# Fitting a nanobody to an AraC-type domain

A binder at this site has several kinds of chemistry to satisfy at once. The target, an AraC-type arabinose-binding/dimerisation domain-containing protein from Brevibacterium, presents greasy side chains beside charged ones, along with loops rich in serine and glycine. Covering greasy surface releases water, but any polar group buried alongside it needs a new partner.

Target sequence: MPTPQIVADTSELEVPPRMSGSAWQLTPPERDLDANIITLPAADEIRAHTGPDLDVLIHVLSGSGTLETAADTLDLSPGLIVWLPRRSTRRFLAGPSGLTYFSVHQRKPGLSIGSRPPLRT

Starting nanobody (VHH): EVQVVESGGGLVQPGGSLRLSCAASGFSFSDYNYVMGWYRQAPGNQHERVAIILVNGGPNYPDSVKGRFTISRDNAKNTGYLQMNSLKSEDTAVYYCATLRWYGEVTIDGYWGQGTQVTVSS

Predicted starting complex, target first:
Amino acid sequence: MPTPQIVADTSELEVPPRMSGSAWQLTPPERDLDANIITLPAADEIRAHTGPDLDVLIHVLSGSGTLETAADTLDLSPGLIVWLPRRSTRRFLAGPSGLTYFSVHQRKPGLSIGSRPPLRT
Amino acid sequence: EVQVVESGGGLVQPGGSLRLSCAASGFSFSDYNYVMGWYRQAPGNQHERVAIILVNGGPNYPDSVKGRFTISRDNAKNTGYLQMNSLKSEDTAVYYCATLRWYGEVTIDGYWGQGTQVTVSS
């Protein structure tokens, strides 16, 4: 039976300067949640996309940026918690010092990367 | 333009080995947190994932190839590899390399090659 454990200390997180993507991932094999610490270097983006059929909650840890939504562009700064509804459209743009945030969502069977080739554009 | 190109396919006897390569251009593995994987499609079947490797995790394989196939990548050469050992006729398929930017709940900029044919036949 798994027991509570410390899985990360964000004050000790070291991110390579050019890294874009997941710098940390929750790994215990028996879990209901997937979680990541996502980082974008300065001026990098996660291009406009539609999210999966699950909600995501993010918590901005450091840096700055913007989040474009269907309705608004939201300014991101440390401490903010942002709710990303299922199937919402979003675009992230990192500010001059980059953007790092914690994300968590339901672990959903079949929400695995590369299970089918996408169509080529 | 981002591209991936597979090579190394061919005709091999059962029990043989092949090494596939996946050359990437238009981006660098070392500059971004890309996921790299290999997929295959045999005639009349859907695509099957045969290997995937995460930047911050180890490789993953389905039971059908576990212990026989090894995925790897060389970030300095911007190239991924699939070592296929103990090949069986069931491994006959077109093999595709794929690379994606992974951001947890979503992957962005999915890129697939044209495929390379592997035929296992006596």

Each chain is numbered sequentially, without an antibody numbering scheme. Every structure and every change in binding here is a computational prediction, unconfirmed by experiment. In each round, a script makes swaps in the working design, the best nanobody so far.

## Round 1: L100Q+Y103F

Would L100Q+Y103F, in the CDR3 loop, bind more weakly or more strongly than the starting design? More strongly, the prediction says.

Binder L100 has no steady contact, whereas Q100 rests against target I113 and hydrogen bonds to the backbone of G114. Binder F103, lacking tyrosine's hydroxyl, gives up target S20 but stays against G21, L40 and I46. Neither swap can take sole credit, and both enter the working design.

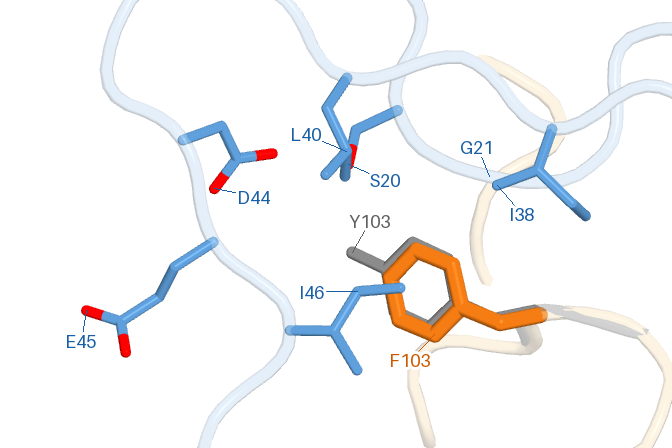
Y103F near target S20, G21, L40 and I46, with the old side chain gray, the new one orange and target residues blue. Here and below, any dashes link polar atoms that lie close in one sampled model; the text goes by what most predictions agree on, which may be fewer bonds.

## Round 2: N33T+W102D

Is N33T+W102D favourable or unfavourable for binding? Neither; it is predicted to be neutral.

In CDR1, N33 contacts only target S20, while T33 also reaches G21 and S22. In CDR3, D102 trades tryptophan's broad contact with target S22, Q25 and N36 for hydrogen bonds to S22 and Q25. A gain may be cancelling a loss. Neither swap is kept.

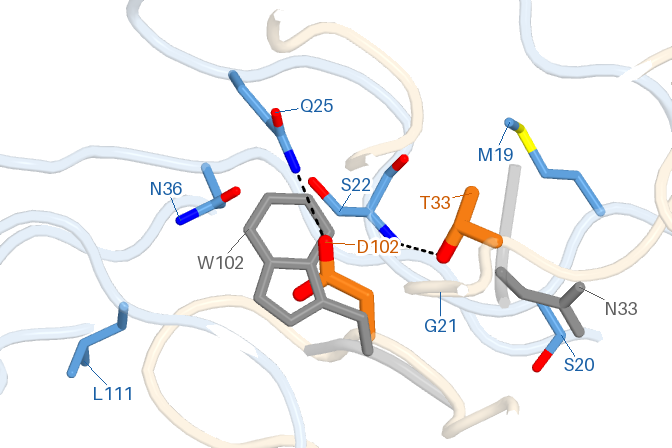
N33T+W102D beside target S20, G21, S22, Q25 and N36.

## Round 3: Y32N+A98V+F103P

Gain, loss or no change from Y32N+A98V+F103P? A large predicted loss.

Beforehand, binder Y32 lies against target M19, binder A98 grazes target I113, and binder F103 covers the target's L40/I46 patch. The variant cannot be placed reliably, so its contacts are unknown. Removing aromatic rings and constraining CDR3 with proline could both hurt. The working design stands.

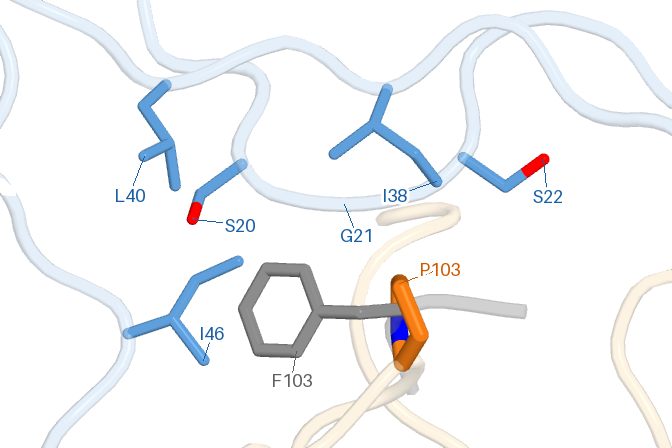
F103P, laid onto the earlier design's pose, near target G21, L40 and I46.

## Round 4: W102I

Does W102I outperform the working design? No, it is predicted to underperform.

Binder I102 touches target I113 instead of S22, Q25 and N36. The binder also loses contact with target L111 and the bond from its Q100 to target G114. Being hydrophobic seems insufficient here, perhaps because isoleucine lacks the ring's reach. Tryptophan stays.

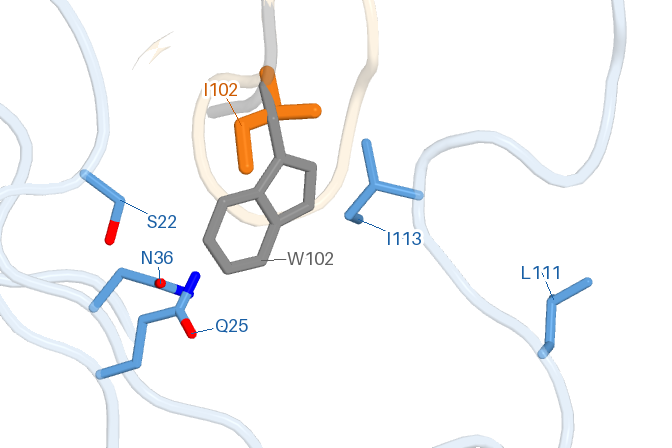
W102I among target S22, Q25, N36, L111 and I113.

## Round 5: D31S+L54H+N60D

Would D31S+L54H+N60D weaken or strengthen binding? Probably neither; the predictions are roughly equal.

Binder position 31 exchanges a salt bridge with target R18 for a backbone hydrogen bond with S20. In CDR2, H54 meets target L111 as leucine does, and binder D60 only brushes the target. These look like even trades, and none is carried forward.

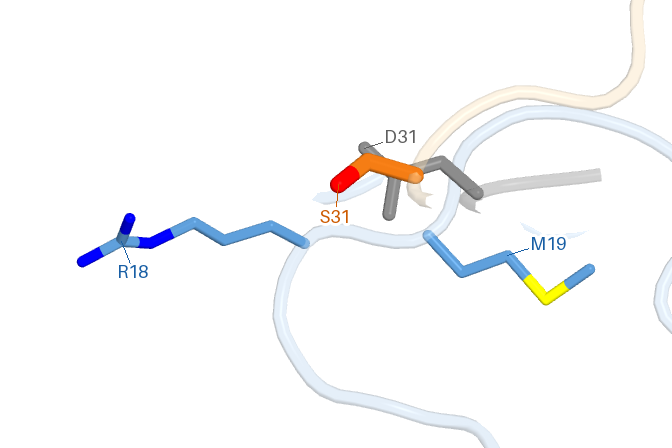
D31S next to target R18 and M19.

## Round 6: R101K+F103E

Does R101K+F103E help or hinder binding? It is predicted to hinder it severely.

Binder R101 normally forms a salt bridge with target D44 and hydrogen bonds to S20 and the E45 backbone. No trustworthy pose emerges for the variant. Lysine keeps the charge but may not reproduce that network, while glutamate would bring a charge to the greasy L40/I46 patch. Both are dropped.

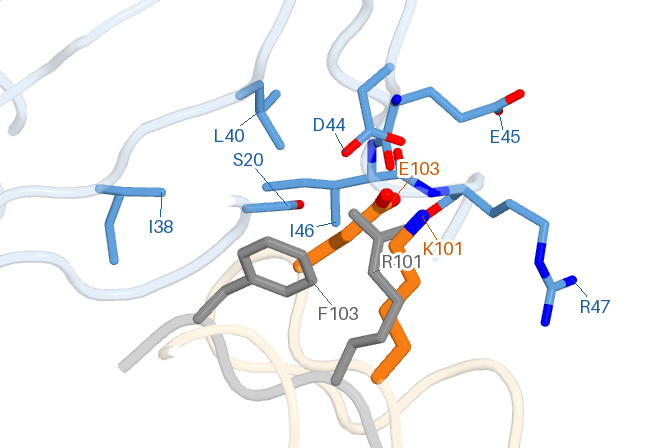
R101K+F103E, overlaid on the earlier design's pose, near target L40, D44, E45 and I46.

## Round 7: F103G

Gain, loss or no change from F103G? A large loss in predicted binding.

Glycine removes the ring that covers target G21, L40 and I46, and the variant has no dependable pose. This lone swap shows that binder position 103 matters, probably through buried hydrophobic surface, though a floppier loop could contribute. Phenylalanine stays.

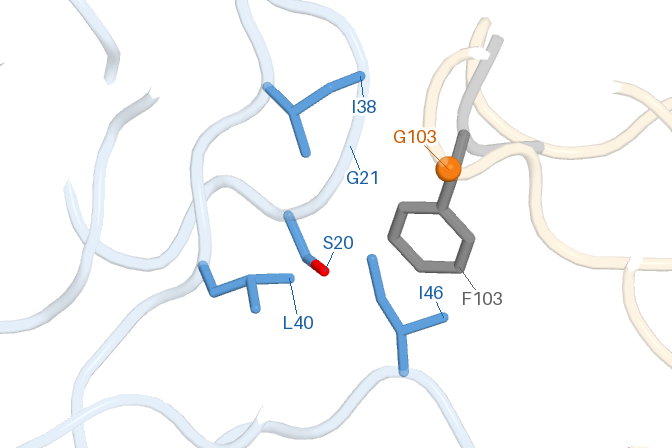
F103G facing target G21, L40 and I46.

## Round 8: D31R+F103Y

Is it fair to say that D31R+F103Y beats the working design? No, its computed performance is on par.

Binder Y103 covers the same patch and regains its hydrogen bond to target S20. Binder R31 loses the salt bridge to target R18 but bonds to the backbones of R18 and S20. Either ring appears acceptable at 103, although the paired swap blurs the comparison. Nothing is adopted.

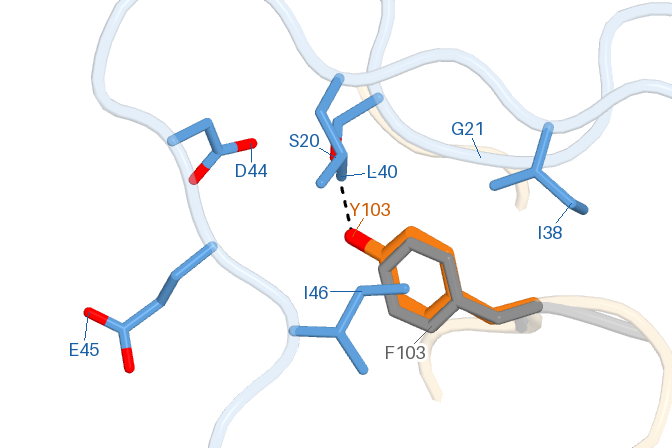
F103Y with target S20, G21, L40 and I46.

## Round 9: N33L+A98R+F103W

Would N33L+A98R+F103W bind more weakly or more strongly? More weakly, by prediction.

Binder W103 adds target S20 and I38 to its contacts, binder L33 meets target S20 and S22, and binder R98 bonds to the target's G114 backbone. However, the binder's Q100 loses its own bond there. Crowding by larger side chains is plausible, but the contacts identify no single culprit. The set is discarded.

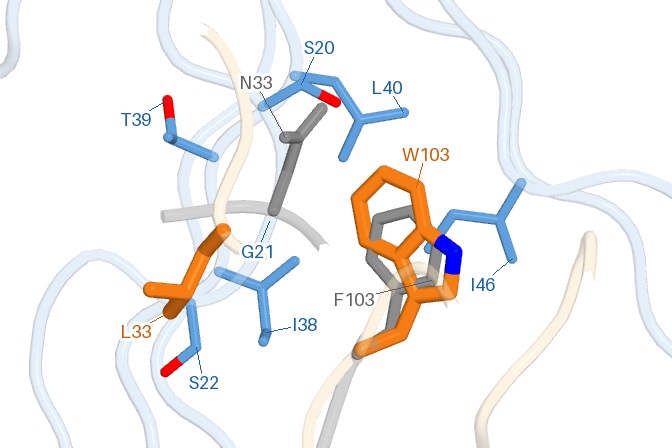
F103W and N33L near target S20, S22, I38, L40 and I46.

## Round 10: Q100G+W102D+V106P

Is Q100G+W102D+V106P favourable or unfavourable? Unfavourable, as modelled.

Binder G100 lets go of target I113 and G114, and binder D102 retains only target S22. The new proline leaves target H49 for P52, L54, H105 and S112. Nearby, binder E105 loses target V56 and H105, and binder I108 loses target I46. The rearranged loop seems to surrender more than it gains, and is not kept.

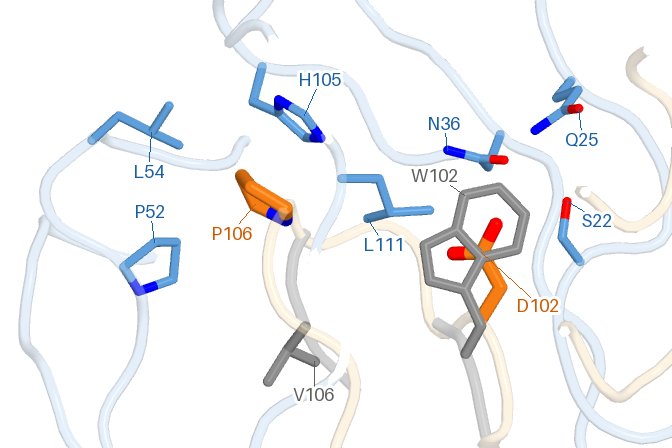
W102D and V106P with target S22, Q25, P52, L54 and H105.

## Round 11: G37Y+R101F+T107S

Gain, loss or no change from G37Y+R101F+T107S? A predicted loss.

Binder F101 cannot make arginine's polar links to target S20, D44 and E45, and binder S107 loses threonine's hydrogen bond to target G114. The new tyrosine leans on that same glycine, and the pose shifts. Lost polar pairing is a likely cost, though it is not isolated. The working design is unchanged.

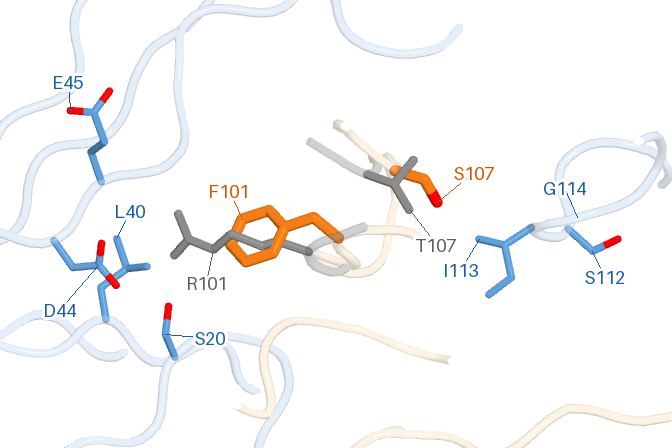
R101F and T107S near target S20, D44, E45, I113 and G114.

## Round 12: N33T

Does N33T alone outperform the working design? Yes, it is predicted to bind better.

Where binder N33 engages only target S20, threonine pairs backbone to backbone with S20, nestles against G21 and S22, and hydrogen bonds to the S22 backbone. A compact side chain with a hydroxyl seems to suit this exposed main chain, even as contact with target L111 disappears. This suggests that W102D offset the benefit in round 2. N33T is kept.

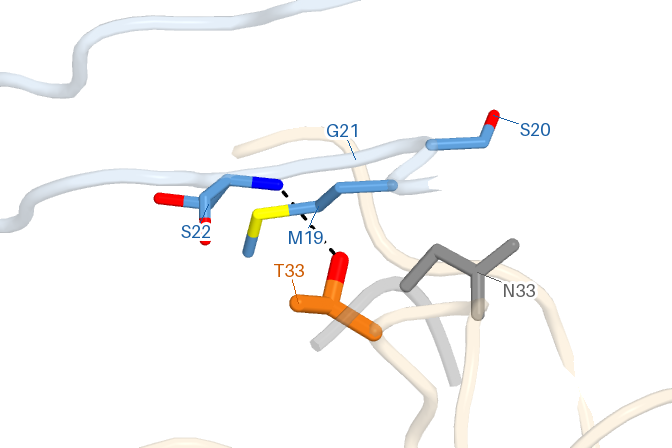
N33T alongside target M19, S20, G21 and S22.

## Round 13: V55S+P59T+G110E

Would V55S+P59T+G110E weaken or strengthen binding? It is expected to strengthen it.

Binder E110 hydrogen bonds to target S115, where glycine has no steady contact. In CDR2, position 55 loses a glancing touch on target Q25, and position 59 remains without a partner. Binder W102 also slips off target S22 and N36. The new bond is a tempting explanation, but the swaps arrive together, and all are retained.

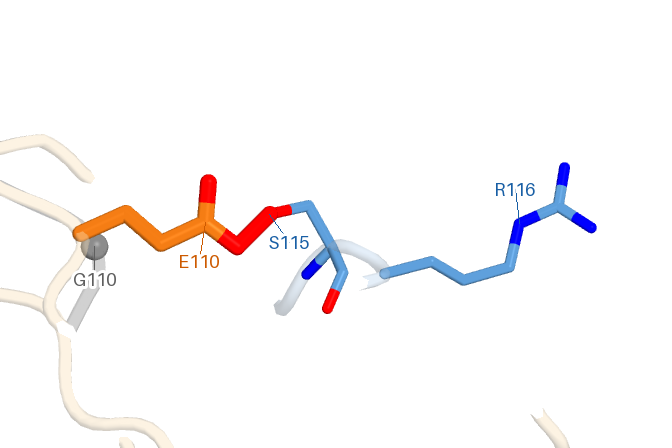
G110E beside target S115 and R116.

## Round 14: E110S

Is E110S favourable or unfavourable for binding? Strongly unfavourable in the prediction.

Binder S110 only skims target S115, apparently too short to keep the hydrogen bond. CDR1 contacts change too, with binder D31 losing its backbone bond to target S20. The local change alone may not explain so large a drop. Glutamate stays.

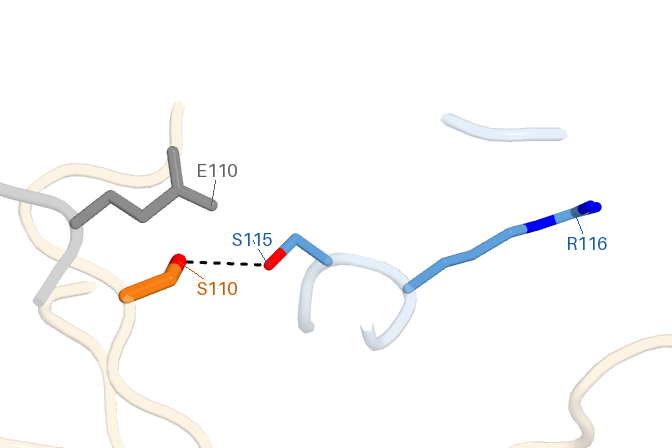
E110S beside target S115 and R116.

## Round 15: N60Y

Gain, loss or no change from N60Y? No real change is predicted.

Binder N60 has no steady partner, and tyrosine merely grazes target G114, while binder W112 loses contact with target R116. Position 60 seems peripheral, consistent with round 5. The swap is left out.

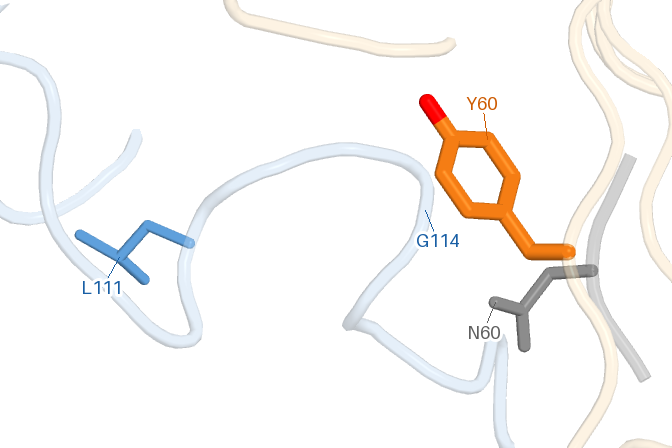
N60Y near target L111 and G114.

## What this target wants

The best design comes from round 13 and carries N33T+V55S+P59T+L100Q+Y103F+G110E. It is predicted to bind far better than the start, with a confidently modelled interface.

Final sequence: EVQVVESGGGLVQPGGSLRLSCAASGFSFSDYTYVMGWYRQAPGNQHERVAIILSNGGTNYPDSVKGRFTISRDNAKNTGYLQMNSLKSEDTAVYYCATQRWFGEVTIDEYWGQGTQVTVSS

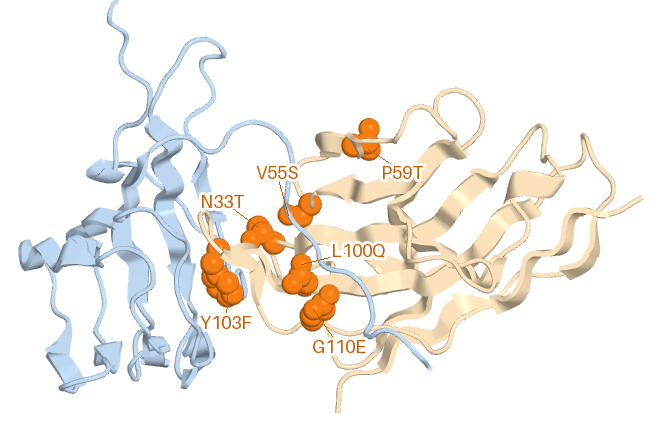
The whole final complex, with the target pale blue, the binder pale orange and side chains that differ from the start as orange spheres.

The predictions favour an interface led by CDR3. Binder position 103 wants phenylalanine, or probably tyrosine, against target G21, L40 and I46, and tryptophan is the best residue tried at binder 102. Around these rings, the favoured polar side chains match their partners: a compact threonine at 33 for the target's S20–S22 backbone, and a longer glutamate at 110 for target S115. Glutamine at 100 for target G114 and arginine at 101 for target D44 also look useful, though they are tested only in combinations.

Binder E105 and D109 form modelled salt bridges with target R90 and R47, respectively, while framework H47 and W112 lie against target R116 and P117. These positions are never varied, so their preferences remain open.

The predictions argue most directly against glycine at binder 103, isoleucine at 102 and serine at 110. Combined swaps also caution against proline, glutamate or tryptophan at 103, and against replacing the arginine at 101.